The target is the DUF86 domain-containing protein from Sphingomonas oligophenolica.

Target sequence: MSSRRVADRLTDVIDNIDAIARYIGTSTFEDYAADRLRKDATERCLERIIEAVVKIGNEQMSVVDPAFPVERARGLGNMLRHAYEEIDEGLIYNVVVDELPRLRAACAAALAS

Starting minibinder sequence: MTKKQIMSKIYAEIMAVLDDDIDWFVDYLKKLSEEELEEILEKLEAMTDEERKKFIEELKKAA

Computed backbone of the complex, before any changes:
Amino acid sequence: MSSRRVADRLTDVIDNIDAIARYIGTSTFEDYAADRLRKDATERCLERIIEAVVKIGNEQMSVVDPAFPVERARGLGNMLRHAYEEIDEGLIYNVVVDELPRLRAACAAALAS
Amino acid sequence: MTKKQIMSKIYAEIMAVLDDDIDWFVDYLKKLSEEELEEILEKLEAMTDEERKKFIEELKKAA
């Protein structure tokens, strides 16, 4: 994959993380869990993030963020597509709040290098 | 915990080893009682990812 295509996908990741940050705002988990529109919008952006990371692939992602768990991300994408009704809101909220900021920083650093 | 919450915790433990064809696993878990799901979760929490992958493979053979 060309460096330009990788950069475009990293930009997509950052844009969708930033969109999720706007959707969540200062919401508590309880506010998030009660708001179907916010949940649906967050999940859609998360699917886009996952798709971009999977298309970048393990080799290139190990350069961008060697600690990022690409296979775990792919598994989450499968759950969102095939089992979304079975997903606890807590799982999604924790990924978004606890994991995405680190990924964003790694993607931004990779773009600046 | 509700059945949905137990199932979601199971998914979180196995995401790294979960392949693209998960419909059988979802269907398998839906058939189990809360007690059976809690037993599976407890087992998975004690496993490495390699052990979890083998566990999933064995479940698929038995189903």
């Amino acid at each position: 994959m060309s460096s330009r295509r990788v950069a475009d996908r990293l930009t997509d990741v950052i844009d969708n993380i930033d969109a999720i940050a706007r959707y969540i705002g200062t919401s508590t988990f309880e506010d998030y869990a009660a708001d179907r529109l916010r949940k649906d919008a967050t999940e859609r952006c998360l699917e886009r993030i996952i798709e971009a990371v999977v298309k970048i692939g393990n080799e290139q992602m190990s350069v961008v963020d060697p600690a990022f768990p690409v296979e775990r991300a792919r598994g989450l994408g499968n759950m969102l597509r095939h089992a979304y009704e079975e997903i606890d809101e807590g799982l999604i909220y924790n990924v978004v709040v606890d994991e995405l900021p680190r990924l964003r920083a790694a993607c931004a650093a990779a773009l600046a290098s | 915990m509700t059945k949905k919450q137990i199932m979601s915790k199971i998914y979180a433990e196995i995401m790294a080893v979960l392949d693209d064809d998960i419909d059988w696993f979802v269907d398998y878990l839906k058939k189990l009682s809360e007690e059976e799901l809690e037993e599976i979760l407890e087992k998975l929490e004690a496993m490495t990812d390699e052990e979890r992958k083998k566990f999933i493979e064995e479940l698929k053979k038995a189903a």

All structures and binding effects described here were predicted by computation, and none was measured.

## Trial 1: D20E

D20E left predicted affinity about the same as in the starting design. Asp20, in a binder loop, had formed a salt bridge with the target's Arg74 and a hydrogen bond to its Asn78. Glutamate kept the negative charge but, being one carbon longer, only grazed the target's Asn78 and His82. Losing those polar contacts at no clear cost suggested that they had contributed little. The starting design remained the incumbent.

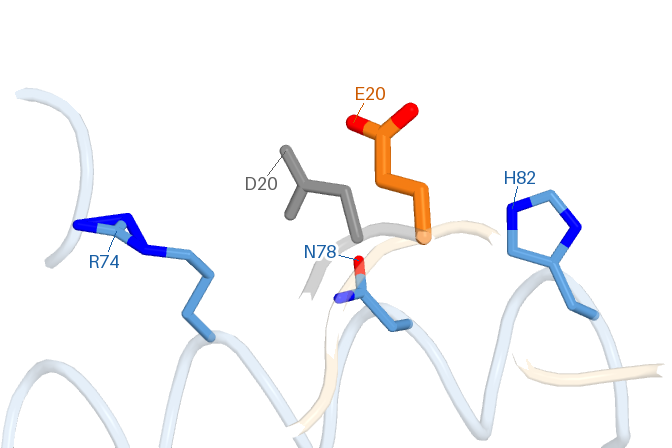
D20E beside the target's Arg74, Asn78 and His82, with the old side chain in gray, the new one in orange and target residues in blue. These views use one predicted model apiece and draw its polar contacts as dashes; some don't hold up in repeat predictions, and the text doesn't count them.

## Trial 2: M7R

With M7R, predicted affinity increased greatly. Met7, in the binder's first helix, had made only glancing contact with the target's Glu86, whereas arginine formed a salt bridge with it. A long, positively charged side chain is a natural partner for that carboxylate, which probably explained the gain.

Nearby contacts shifted too. The binder's Lys30 gave up its own salt bridge to Glu86, and its Lys4 traded contacts with the target's Glu86 and Glu89 for a hydrogen bond to the backbone of Glu85. M7R was carried forward.

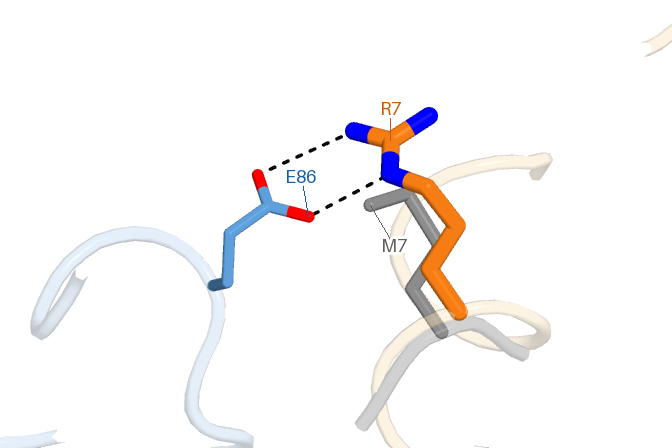
M7R shown with the target's Glu86.

## Trial 3: M15L

The M15L variant outperformed the incumbent in silico. In the binder loop following the first helix, Met15 had rested against the target's Arg72, Gly75 and Leu76, and leucine lay against the same residues. Elsewhere, the binder's Val26 came into contact with the target's Glu86. Leucine is branched and less flexible than methionine, so it may have filled this helical surface with less loss of freedom, though the contacts alone did not establish that. The edit joined M7R in the incumbent.

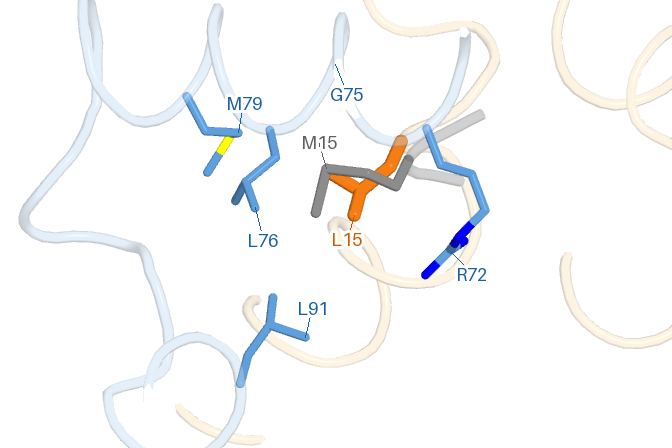
M15L among the target's Arg72, Gly75, Leu76, Met79 and Leu91.

## Trial 4: I22E

I22E made a far poorer predicted binder. The binder's loop residue Ile22 had nestled against the target's Met79 and His82. With glutamate there, the complex could not be modelled reliably, so there were no new contacts to interpret. A likely cause was the exchange of a hydrophobic side chain for a carboxylate, which is costly to strip of water beside a methionine. Ile22 stayed.

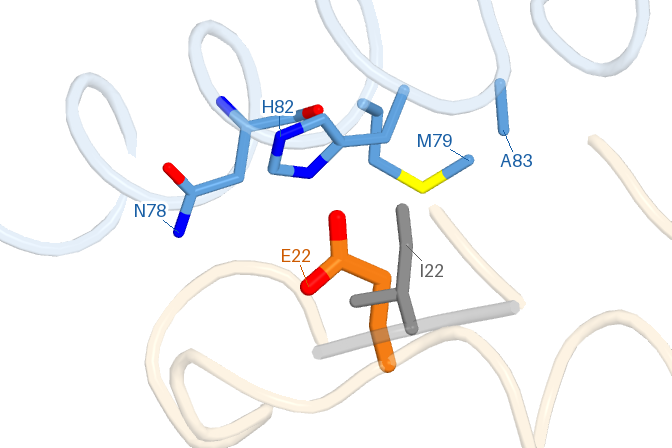
I22E near the target's Asn78, Met79, His82 and Ala83.

## Trial 5: A12G

Predicted affinity decreased with A12G. Ala12, in the binder's first helix, had hydrogen-bonded through its backbone to the target's Arg72, and glycine kept that bond. However, the binder's Ser8 switched its backbone partner on the target from Glu86 to Asp88, and its Leu18 lost a backbone hydrogen bond to the target's Asn78. Glycine tends to loosen helices, which could have unsettled contacts on either side of it. The edit was dropped.

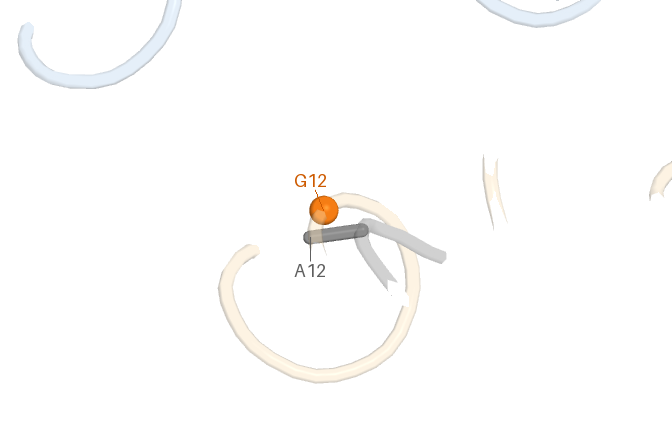
A12G, with no target residue near enough to be drawn.

## Trial 6: L15R

L15R underperformed the incumbent in silico by a wide margin. The binder's Leu15 had covered the target's Arg72, Gly75 and Leu76, but the arginine variant yielded no dependable bound arrangement. Presumably a bulky cation was ill suited to a largely nonpolar patch that already had a positive charge, Arg72, at its edge. Leucine was retained.

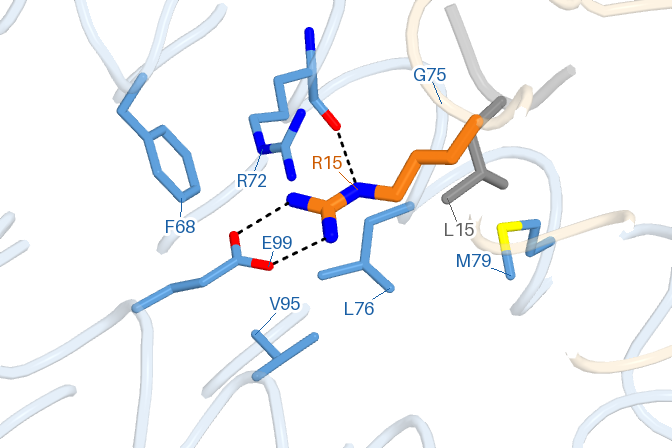
L15R with the target's Phe68, Arg72, Gly75, Leu76, Met79, Val95 and Glu99.

## Trial 7: Y11K

The design carrying Y11K was a poorer predicted binder. Tyr11, in the binder's first helix, had leaned on the target's Met79 and Glu86 and hydrogen-bonded to the latter. Lysine still touched Met79 but formed a salt bridge with the target's Asp88 instead.

The surrounding interface rearranged. The binder's Ser8 picked up the target's Asp88 and Gly90, and its Asp23 bonded to the target's His82. Meanwhile the binder's Arg7 lost its salt bridge to Glu86, and its Lys4 and Ser8 lost their hydrogen bonds to the target backbone. The new contacts apparently could not replace the aromatic ring and the network around it, and the incumbent kept Tyr11.

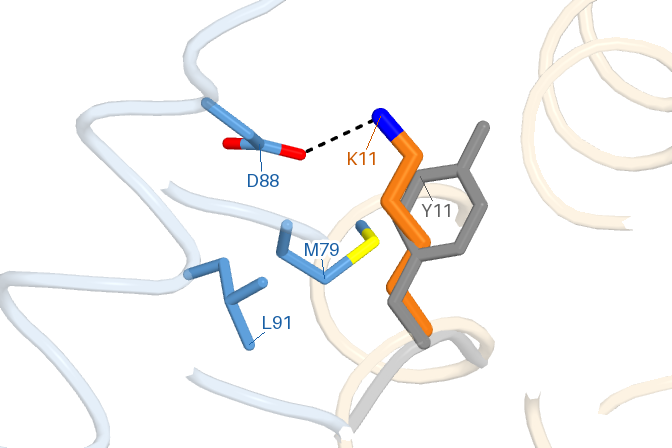
Y11K with the target's Met79, Asp88 and Leu91, the old binder overlaid on the new pose.

## Trial 8: R7A

R7A sharply decreased predicted affinity. Where the binder's Arg7 had paired with the target's Glu86, alanine was too short to keep any lasting contact. The binder's Tyr11 also lost its hydrogen bond to Glu86, its Ser8 moved from the backbone of Glu86 to that of the target's Asp88, and its Leu18 let go of the target's Asn78. Together with trial 2, this suggested that the salt bridge both attracted the target and held neighbouring contacts in place. Arg7 stayed.

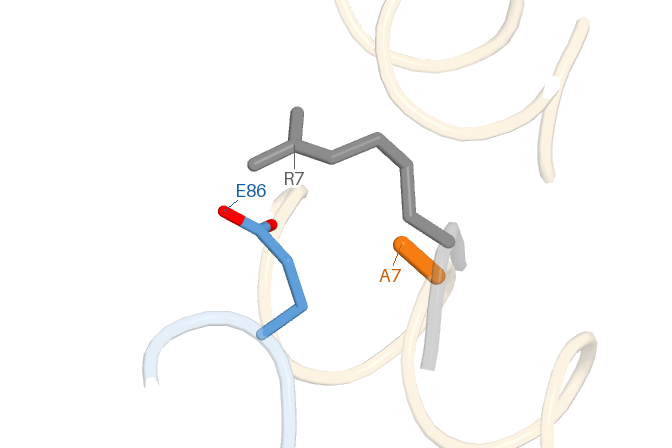
R7A shown with the target's Glu86.

## Trial 9: A16P

In silico, A16P performed about level with the incumbent. Ala16, in the binder loop, had sat against the target's Glu71 and Arg72, while proline kept only the Arg72 contact. Proline is compact and restricts the backbone, and the loop seemed to accommodate it without benefiting. The incumbent was unchanged.

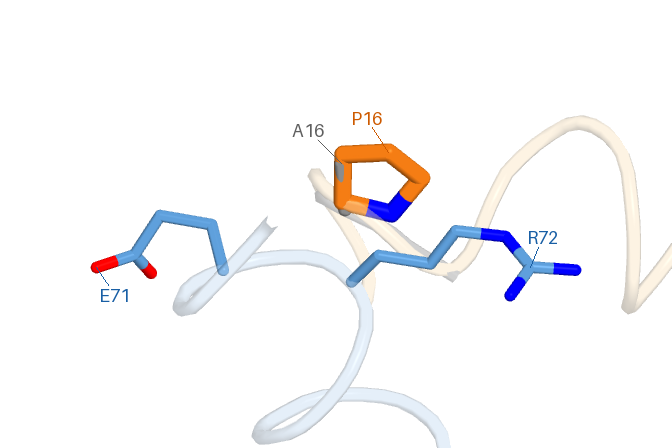
A16P beside the target's Glu71 and Arg72.

## Trial 10: A12W

A12W produced a better predicted binder. Tryptophan preserved the backbone hydrogen bond from binder position 12 to the target's Arg72, and its ring reached the target's Leu76, Leu91 and Val95, which alanine had left untouched. Covering this hydrophobic cluster probably outweighed the accompanying loss of the hydrogen bond between the binder's Tyr11 and the target's Glu86. The order at this position, tryptophan above alanine above glycine, fitted a site with nonpolar space to fill. A12W was added to the incumbent, alongside M7R and M15L.

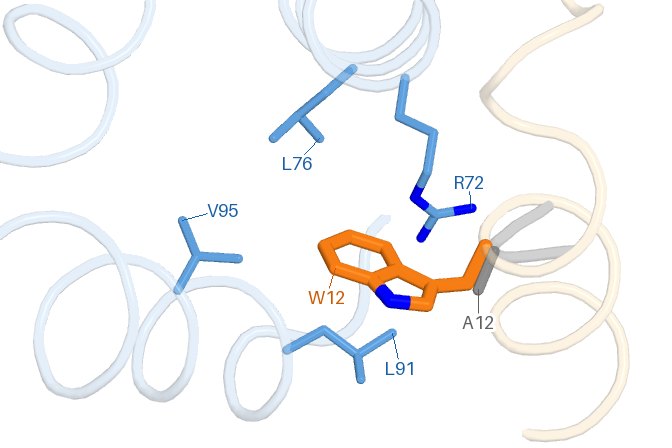
A12W among the target's Arg72, Leu76, Leu91 and Val95.

## Trial 11: L15M

Predicted affinity decreased steeply with L15M, which restored the original loop residue. Like leucine, methionine lay against the target's Arg72, Gly75 and Leu76, and it also reached Met79. The binder's Lys4 and Tyr11 gained contacts with the target's Glu86 and its Trp12 settled against Arg72, while its Ser8 lost the hydrogen bond to the Glu86 backbone.

These mostly added contacts did not explain so large a drop. The direction agreed with trial 3, however, suggesting that side-chain shape mattered more here than reach. Leu15 was kept.

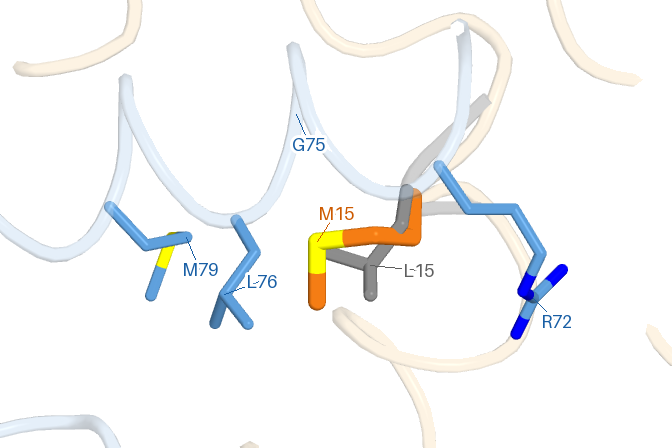
L15M with the target's Arg72, Gly75, Leu76 and Met79.

## Trial 12: D20S

D20S was neither a clearly better nor a clearly poorer predicted binder. In the incumbent, the binder's Asp20 rested on the target's His82 and no longer showed the polar contacts it had made at the start. Serine only brushed His82 and the target's Asn78. Since both lengthening this side chain and removing its charge had little effect, the position appeared tolerant. Asp20 remained.

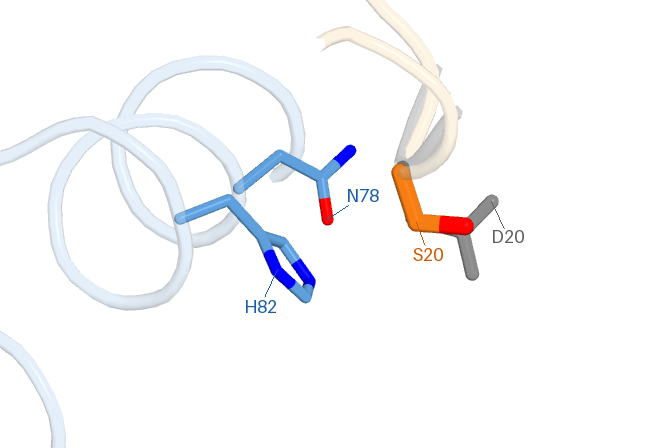
D20S near the target's Asn78 and His82.

## Trial 13: A16Q

The A16Q variant underperformed badly in silico. Glutamine touched the same target residues as the binder's Ala16, namely Glu71 and Arg72, but the neighbouring loop loosened its hold: Leu15 lost the target's Arg72, and Leu18 lost its backbone bond to the target's Asn78. In the binder's helix, Lys4 and Tyr11 gained contacts with the target's Glu86, and Ser8 shifted from that residue's backbone to Asp88's. Given that compact proline had been tolerated, the longer side chain may have pushed the loop out of position. The edit was discarded.

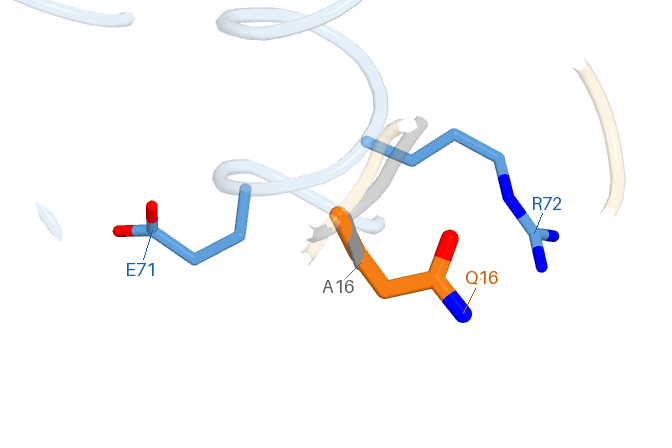
A16Q beside the target's Glu71 and Arg72.

## Trial 14: L15K

With L15K, the design became a much poorer predicted binder. Leucine's fit against the target's Arg72, Gly75 and Leu76 gave way to a complex too uncertain to read. Lysine is slimmer than arginine yet fared similarly, which pointed to positive charge on this nonpolar patch as a shared problem. The incumbent kept Leu15.

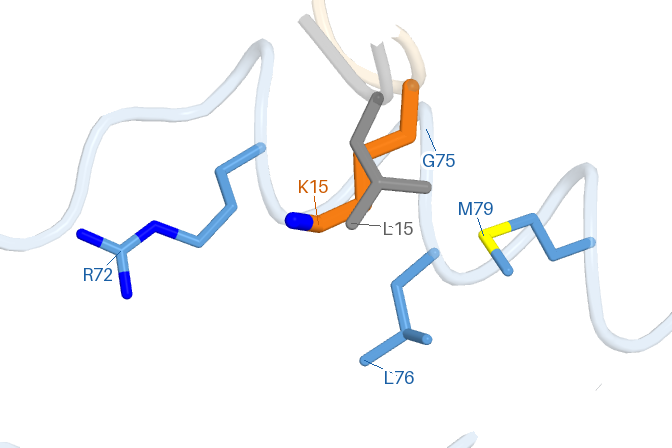
L15K with the target's Arg72, Gly75, Leu76 and Met79.

## Trial 15: D19G

D19G brought a large decrease in predicted affinity. The binder's loop residue Asp19 had hydrogen-bonded through its backbone to the target's Asn78, which glycine hardly contacted. The adjacent Leu18 lost its backbone bond to Asn78 as well. Farther away, the binder's Ser8 lost its hydrogen bond with the target's Glu86 while Tyr11 gained one. Glycine has the same backbone bonding groups as aspartate, so the likelier cause was a more flexible loop that no longer held them in place. Asp19 stayed.

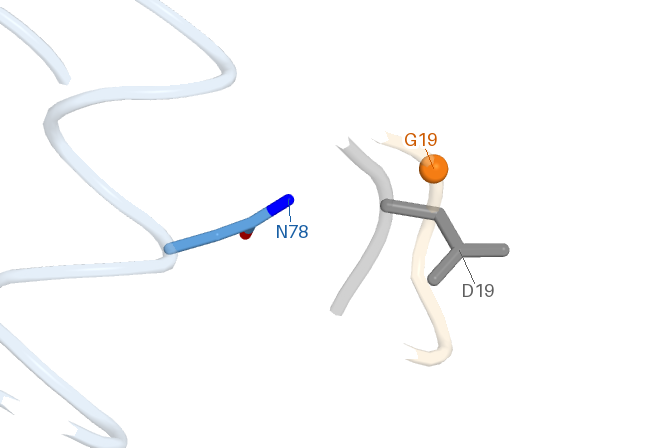
D19G shown with the target's Asn78.

## Trial 16: R7E

R7E strongly underperformed the incumbent in silico. It replaced the salt bridge between the binder's Arg7 and the target's Glu86 with a pair of nearby negative charges. The binder's Lys30 resumed its salt bridge to Glu86, and its Asp20 hydrogen-bonded to the target's Asn78, but these evidently did not compensate. Repulsion probably compounded the loss of the arginine pairing, and the edit was not kept.

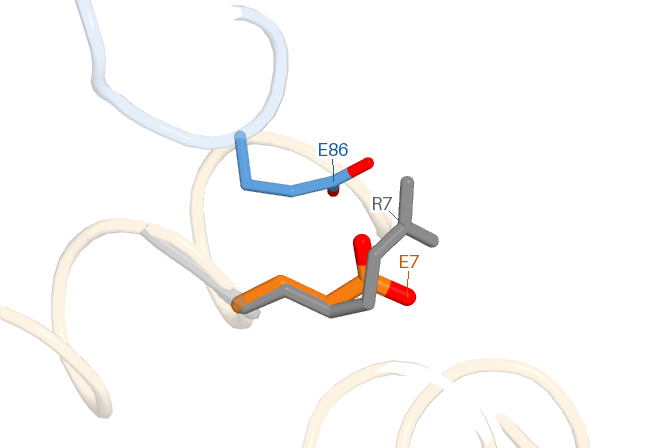
R7E shown with the target's Glu86.

## The resulting design and the target's preferences

The best design overall came from trial 10 and combined M7R, M15L and A12W. It was a far better predicted binder than the starting design, and its interface was modelled with confidence.

Final sequence: MTKKQIRSKIYWEILAVLDDDIDWFVDYLKKLSEEELEEILEKLEAMTDEERKKFIEELKKAA

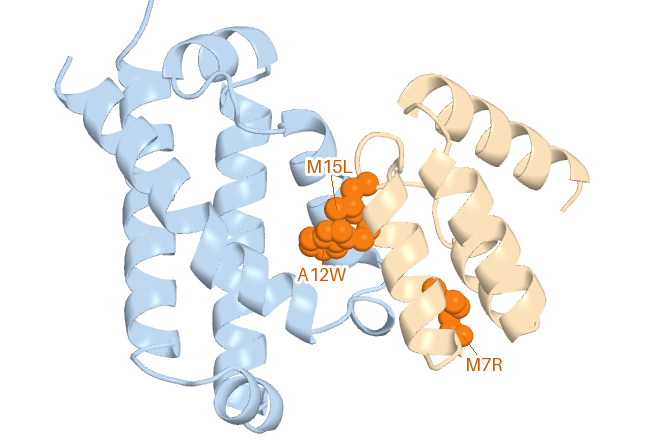
The whole final complex, with the target in pale blue, the binder in pale orange and the side chains that differ from the start as orange spheres.

The predictions favored a long cation at binder position 7 to pair with the target's Glu86, with arginine well ahead of methionine, alanine and glutamate. Around it, the binder's Lys4 and Ser8 bonded to the target backbone at Glu85 and Glu86, and tyrosine suited position 11 better than lysine, lying across the target's Met79 and Glu86.

They also favored close hydrophobic cover of the adjoining surface. That meant a large aromatic at binder position 12 for the target's Leu76, Leu91 and Val95, leucine at 15 for Arg72, Gly75 and Leu76, and isoleucine at 22 for Met79 and His82. In the binder loop, they favored a compact residue at 16 and aspartate over glycine at 19, with the backbone of Leu18 and Asp19 bonded to the target's Asn78. Position 20 accepted aspartate, glutamate or serine.

The choices to avoid, as modelled, were an acid at binder position 7 or 22, a cation at 11 or 15, methionine at 15, glutamine at 16, and glycine at 12 or 19.